The target is a bacterial BrnT family toxin: MEFEWDEHHEPKNREKHQVSCEEAESVFGFGLFLGPVPCGVEERFSVMGVTKTERTLFVVYTLRQGKIRVISARDASKKERKAYEEKIKKASNL

The starting binder is a nanobody: QVQLVEYGGGSVQAGGYLRLSCVASGSDFSLYTMGWYRQAPGKERELVASINILRETRYADSVKGRFTISRDNAKNTVYLQMNSLKPEDTAVYYCAAISIRTGTYDYWGQGTQVTVSS

Predicted complex (target, then binder):
Amino acid sequence: MEFEWDEHHEPKNREKHQVSCEEAESVFGFGLFLGPVPCGVEERFSVMGVTKTERTLFVVYTLRQGKIRVISARDASKKERKAYEEKIKKASNL
Amino acid sequence: QVQLVEYGGGSVQAGGYLRLSCVASGSDFSLYTMGWYRQAPGKERELVASINILRETRYADSVKGRFTISRDNAKNTVYLQMNSLKPEDTAVYYCAAISIRTGTYDYWGQGTQVTVSS
């Protein structure tokens, strides 16, 4: 609906990290949207969030024709989790 | 960029109901987390309810069970159904939007007054 999955390219990285489409999509609800990431030709964005299974994910995406195309989804690194937790702690009320 | 206009405010007696709507203009409405905030005189603006792009909802404790947020992406509209209204709900109600492009940038309507008399 709001998501478009590319069956040829970026989702294959997802299989490498054992992140399902549903898990990756779930962080787009109330995740921490980190804004643009440096990237080549197309504008890309990142978001971090915690799944129902308590995984902290780092997801890179692009926006095409009003839809979200997930480029990669993986577990956050230890450094990324720590930074995420610090930011969430500061914004704890909302 | 999005512009937001609130409708449906007014005066009611305690125990009554109102339905607010917020119509968004601009593109990509389905990619915004939408929220209702309120500000009573002399108080800080507070979150009342939000609905994200996955249609998951959050509510302030003070309105849980009485207020319901919903969205209609085809109409670029978010709603707030307010039941069992109390004088403490008297405030200006603002519609707000947060884009998933930035996550740190908010758009706000001009607000609509809700007055609940005892």
């Amino acid at each position: 609906m709001e998501f478009e999955w590319d069956e040829h390219h970026e989702p294959k990285n997802r299989e490498k990290h054992q992140v399902s489409c549903e898990e990756a999509e779930s962080v787009f609800g109330f995740g921490l949207f980190l804004g643009p990431v440096p990237c080549g030709v197309e504008e890309r964005f990142s978001v971090m969030g915690v799944t129902k299974t308590e995984r902290t994910l780092f997801v890179v995406y692009t926006l095409r024709q009003g839809k979200i195309r997930v480029i990669s989804a993986r577990d956050a690194s230890k450094k990324e989790r720590k930074a995420y937790e610090e930011k969430i702690k500061k914004a704890s009320n909302l | 960029q999005v512009q937001l206009v609130e409708y449906g405010g007014g005066s009611v007696q305690a125990g009554g109901y109102l339905r607010l709507s917020c119509v968004a203009s601009g593109s990509d409405f389905s990619l915004y987390t939408m929220g209702w905030y309120r500000q009573a005189p002399g108080k800080e603006r507070e979150l009342v309810a939000s609905i994200n792009i996955l249609r998951e909802t959050r509510y302030a404790d003070s309105v849980k069970g009485r207020f319901t947020i919903s969205r209609d992406n085809a109409k670029n509209t978010v709603y707030l159904q307010m039941n069992s209204l109390k004088p403490e709900d008297t405030a200006v109600y603002y519609c707000a939007a947060i884009s998933i492009r930035t996550g740190t940038y908010d758009y706000w309507g001009q607000g609509t007054q809700v007055t609940v008399s005892s």

The site spans a helix, several strands and nearby loops. The binder's CDR2 lies over target Phe3, Ser26, Phe28, Gly29 and Phe30, its CDR3 meets Phe33, Phe45, Tyr61, Leu63 and Ile68, and its CDR1 reaches Leu63 and Gly66. Numbering is sequential along each chain, with no antibody scheme. Nothing here is measured: every structure and binding outcome is a model's prediction. Each design makes swaps in the template, the best binder so far, and is compared with it.

Q: Is the S30P/T33I/I100L design predicted to retain less affinity than the template?

A: No, it retains about the same, and the template stays. In CDR1, binder Pro30 meets target Glu2, and Ile33 meets target Phe33. In CDR3, Leu100 keeps isoleucine's contacts, including a backbone hydrogen bond to target Tyr61, and adds Leu63. However, binder Leu31 leaves target Leu63 and binder Leu54 leaves Phe28, so gains and losses may cancel.

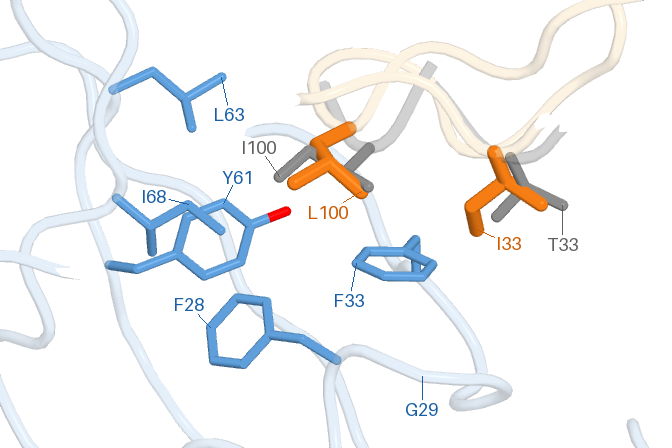
I100L and T33I near target Phe33, Tyr61, Leu63 and Ile68, with old side chains gray, new ones orange and target residues blue. The close-ups each come from a single predicted structure, whose polar contacts are dashed; the text follows the consensus of the predictions, so the two can differ.

Q: S30N/R58I/R101M would impair predicted recognition of the target. True?

A: True, and severely: the model finds no reliable placement. Binder Ser30 only grazes the target, but Arg58 in CDR2 lies against target Phe30, and Arg101 in CDR3 against Phe45 and Leu63. Losing either long, charged side chain could matter, though the swaps cannot be separated.

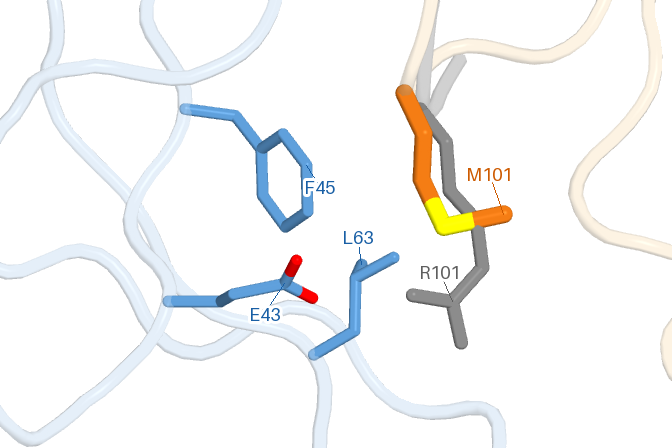
R101M beside target Glu43, Phe45 and Leu63.

Q: Where does L31Q land relative to the template in predicted binding?

A: Below it. Binder Leu31 rests against target Leu63 and Gly66, whereas glutamine meets Met1 instead. Binder Arg101 gains a salt bridge to target Glu43, but that does not compensate. A polar amide probably suits this nonpolar patch poorly.

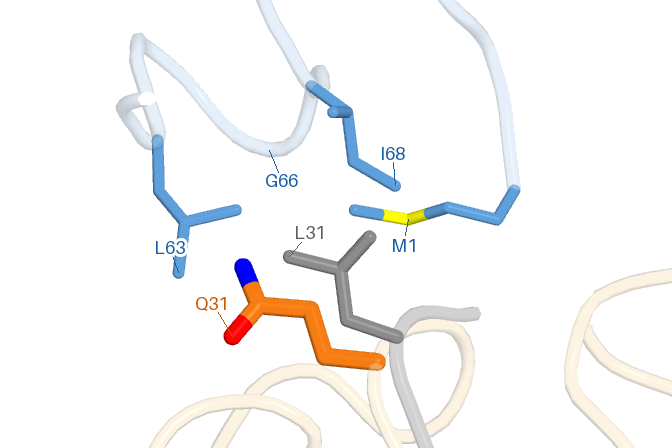
L31Q among target Met1, Leu63, Gly66 and Ile68.

Q: Can S50Y/I53R/I100V out-bind the template in the model?

A: No, it falls far short, with no dependable pose. The swaps enlarge a CDR2 serine that skims target Phe30, put a charge where binder Ile53 meets Phe28, and shorten the side chain lying on target Phe33 and Ile68. Any of these could disturb a close hydrophobic fit.

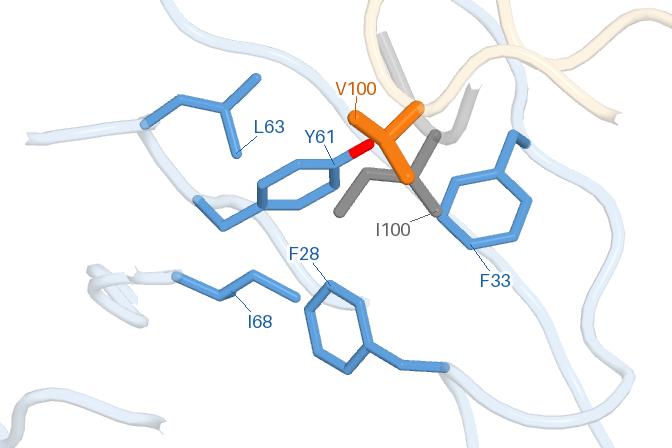
I100V near target Phe28, Phe33, Tyr61, Leu63 and Ile68.

Q: Is Y105G expected to be a stronger binder?

A: No, it is much weaker, and no trustworthy complex emerges. Binder Tyr105 has no consistent contact with the target, so contacts do not explain this. Its ring may support CDR3, which a flexible glycine could leave poorly organized.

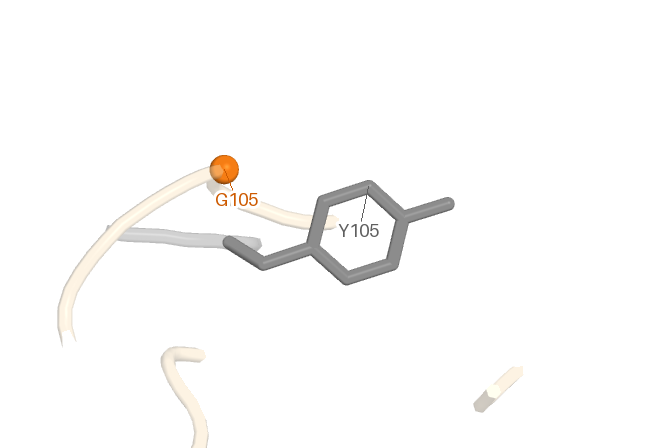
Y105G, with no target residue close enough to be drawn.

Q: Does D28R retain less computed affinity than the template?

A: Yes, it retains less. Binder Asp28 in CDR1 just brushes target Gly66, and arginine lies more fully against it. That added contact does not explain the decline; reversing the charge may be unfavorable for the loop or its surroundings.

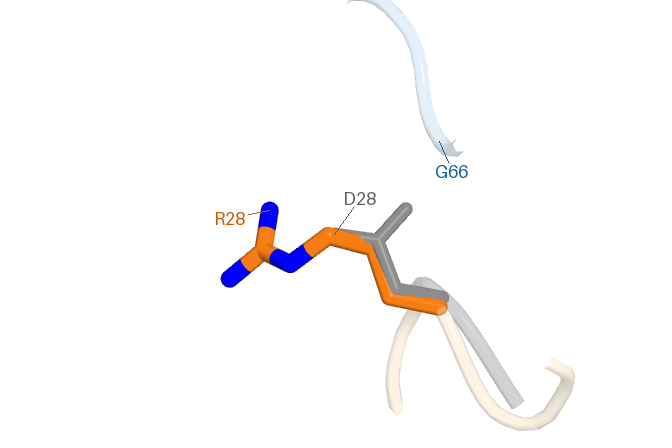
D28R beside target Gly66.

Q: R58L would impair modelled recognition. True?

A: True, recognition would suffer. Both arginine and leucine touch target Phe30, so the contact survives. Arginine's reach, or the attraction between its positive group and an aromatic ring, may supply something that leucine cannot.

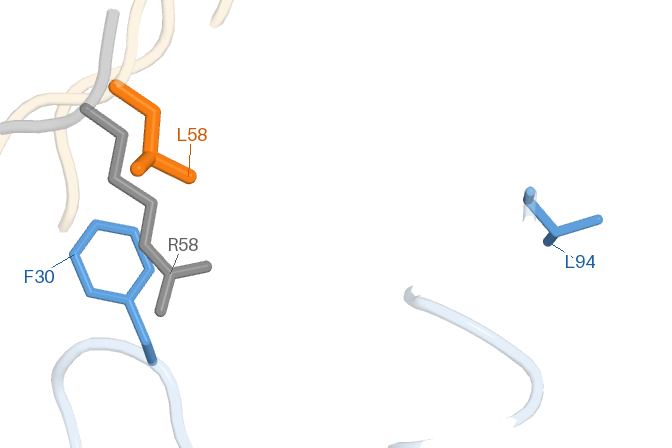
R58L with target Phe30 and Leu94.

Q: Where is L31R/I53D/G103F predicted to land relative to the template?

A: Far below it, without a credible pose. Charges replace binder Leu31, which touches target Leu63, and binder Ile53, which touches Phe28. A large ring also replaces the CDR3 glycine that skirts target Phe33. Burying charge and crowding the loop are both plausible costs, but neither is isolated.

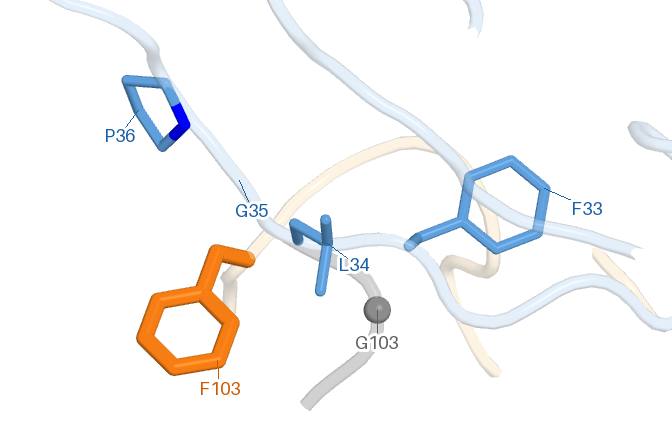
G103F, laid onto the earlier design's pose, near target Phe33, Leu34, Gly35 and Pro36.

Q: Can N52S out-bind the template in the prediction?

A: Yes, it can, and it becomes the template. Serine gives up asparagine's hydrogen bond to the backbone of target Gly29 but stays against Gly29 and Phe30. Binder Ser50 now settles on target Phe30, and binder Leu54 reaches Met1. The smaller side chain seems to let CDR2 seat better, outweighing the lost bond.

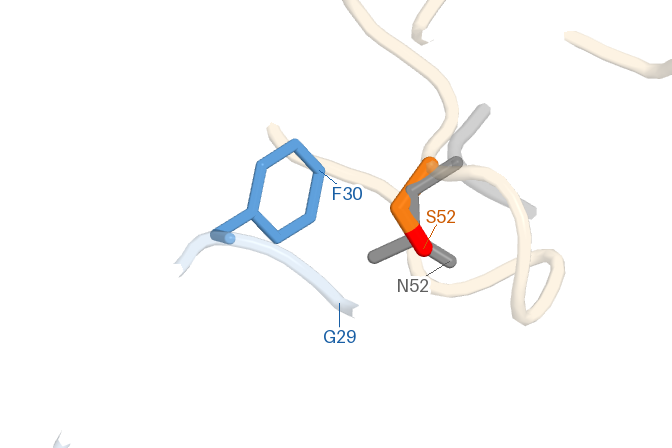
N52S against target Gly29 and Phe30.

Q: Is I53F a stronger binder according to the model?

A: No, it is far weaker, and its placement becomes uncertain. In the template, binder Ile53 nestles against target Met1 and Phe28. Phenylalanine is also hydrophobic, so the likely problem is shape: a broad, rigid ring may not fit where a branched chain does.

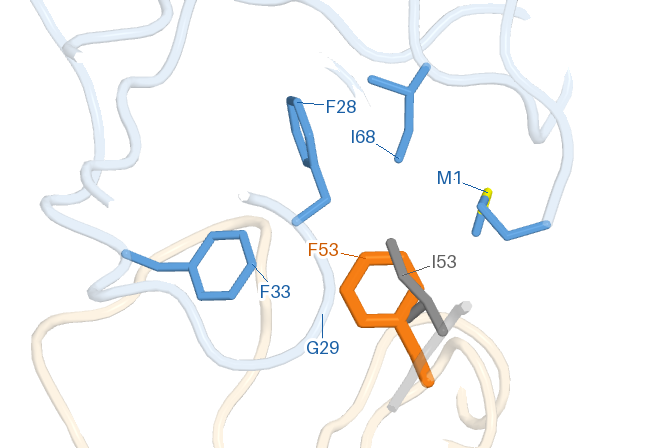
I53F among target Met1, Phe28, Gly29, Phe33 and Ile68.

Q: Is L31F predicted to retain less affinity than the template?

A: No, it holds more, and this swap is carried forward. Binder Leu31 now touches target Met1 and Leu63; phenylalanine keeps both and extends to Gly66 and Lys67. This spot appears to have room for a ring, which covers more surface while staying nonpolar, unlike the earlier glutamine.

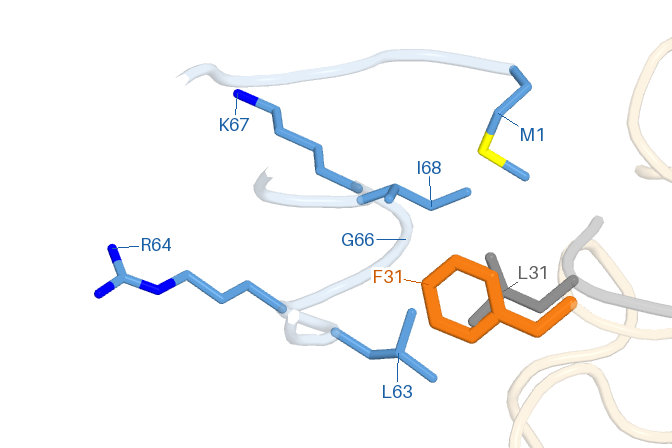
L31F with target Met1, Leu63, Gly66 and Lys67.

Q: F31G/S50N/T57H would impair computed recognition. True?

A: True, so the template stands. Binder Gly31 only grazes target Met1 and abandons Leu63, Gly66 and Lys67, while binder Leu54 also loses Met1. In CDR2, Asn50 still lies on target Phe30, and His57 skims it as threonine does. Removing the ring is the most visible loss, although the other swaps may contribute.

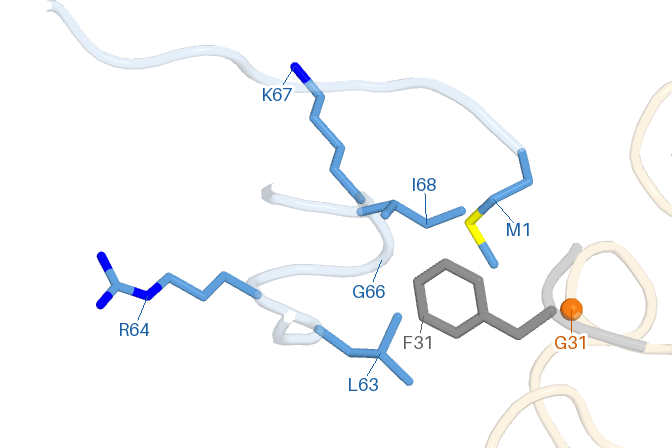
F31G with target Met1, Leu63, Gly66 and Lys67.

Q: Where does G103F alone land relative to the template in modelled binding?

A: Below it. The new ring rests against target Phe33, which glycine hardly reaches, so contacts alone would suggest a gain. Glycine may permit a CDR3 backbone shape that phenylalanine strains.

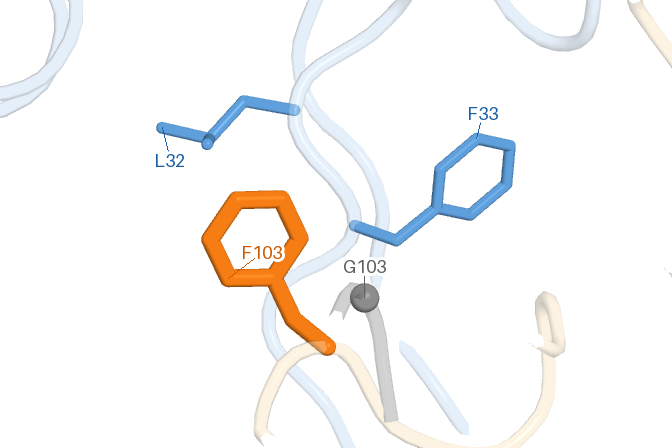
G103F beside target Leu32 and Phe33.

Q: Is T57F/I98Q/D106I expected to out-bind the template?

A: Yes, and it becomes the new template. Binder Ile98 has no lasting target contact, but Gln98 lies against the target's terminal Leu94 and hydrogen-bonds to its backbone. Binder Thr33 and Ser50 also meet Leu94, and Arg58 bonds to its backbone. Binder Ile106 brushes target Ser92, which aspartate does not steadily reach, while Phe57 still only skims Phe30. Capturing the target's tail plausibly explains the gain, but the credit belongs to the swaps as a group.

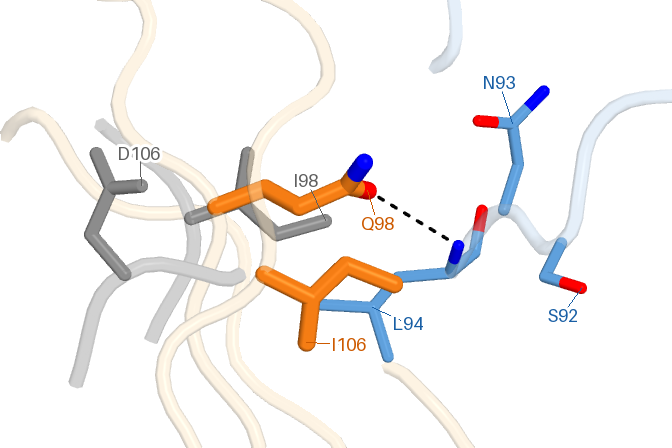
I98Q and D106I near target Ser92, Asn93 and Leu94.

Q: Is I100F a stronger binder in the prediction?

A: No, it is much weaker. Binder Ile100 fits among target Phe33, Leu63 and Ile68. Phenylalanine keeps Phe33 and the backbone bond to Tyr61, and leans on Tyr61, but loses Leu63 and Ile68. Binder Arg101 also loses the salt bridge it makes with target Glu43 in the template, Phe31 loses target Lys67, and Leu54 loses target Met1. The ring seems too bulky, displacing its neighbors.

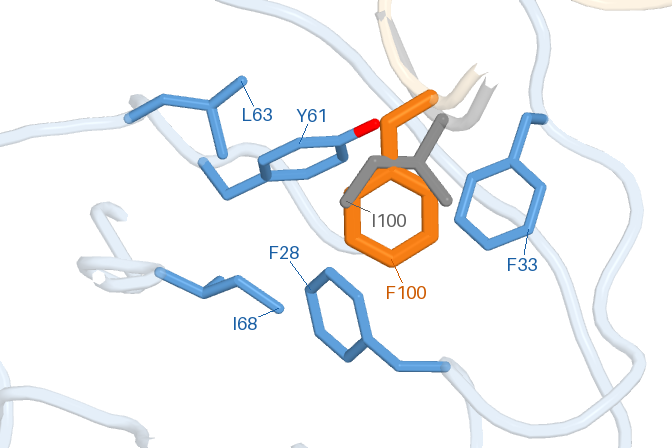
I100F among target Phe33, Tyr61, Leu63 and Ile68.

Q: Does F31L/G35Y/A97L retain less predicted affinity than the template?

A: Yes, far less. Binder Leu31 keeps only target Leu63, giving up Met1, Gly66 and Lys67. Binder Gly35 and Ala97 lightly touch target Leu94, yet their larger replacements make no stable target contact. Binder Thr33 and Ser50 lose Leu94 too, with Ser50 returning to target Phe30. The added bulk may exclude the tail, compounding the loss of the ring.

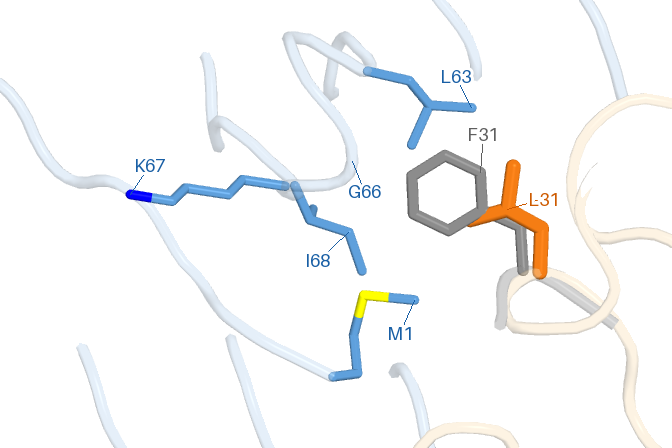
F31L with target Met1, Leu63, Gly66 and Lys67.

The best design overall carries L31F/N52S/T57F/I98Q/D106I and is predicted to bind far better than the starting nanobody, with a confidently modelled interface.

Its sequence is: QVQLVEYGGGSVQAGGYLRLSCVASGSDFSFYTMGWYRQAPGKERELVASISILREFRYADSVKGRFTISRDNAKNTVYLQMNSLKPEDTAVYYCAAQSIRTGTYIYWGQGTQVTVSS

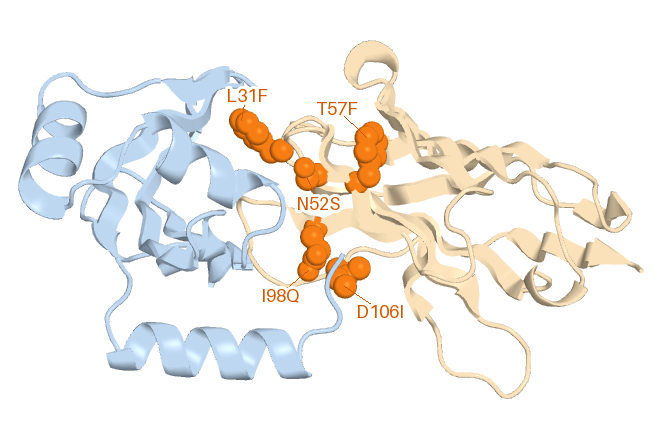
The whole final complex, with the target pale blue, the binder pale orange and side chains that differ from the start as orange spheres.

For this target, the predictions favor hydrophobic side chains matched in shape to each patch. Binder position 31 prefers an aromatic ring spanning target Met1, Leu63, Gly66 and Lys67. Position 53 favors isoleucine against target Met1 and Phe28, with Leu54 alongside. Position 100 suits an aliphatic chain among target Phe33, Leu63 and Ile68: isoleucine, or possibly leucine. Serine beats asparagine at 52, beside target Gly29 and Phe30.

The predictions also favor arginine at binder position 58, over target Phe30, and the best design keeps Arg101, paired with target Glu43. It cradles target Leu94 with binder Thr33, Tyr37, Leu47, Ser50, Ala96 and Gln98, while Gln98 and Arg58 hydrogen-bond to the tail's backbone.

They argue against phenylalanine at binder positions 53, 100 and 103, glutamine at 31, arginine at 28 and removing the side chain of Tyr105. Less certainly, since these swaps come only in groups, they discourage charge at 31 or 53 and bulk at 35 and 97.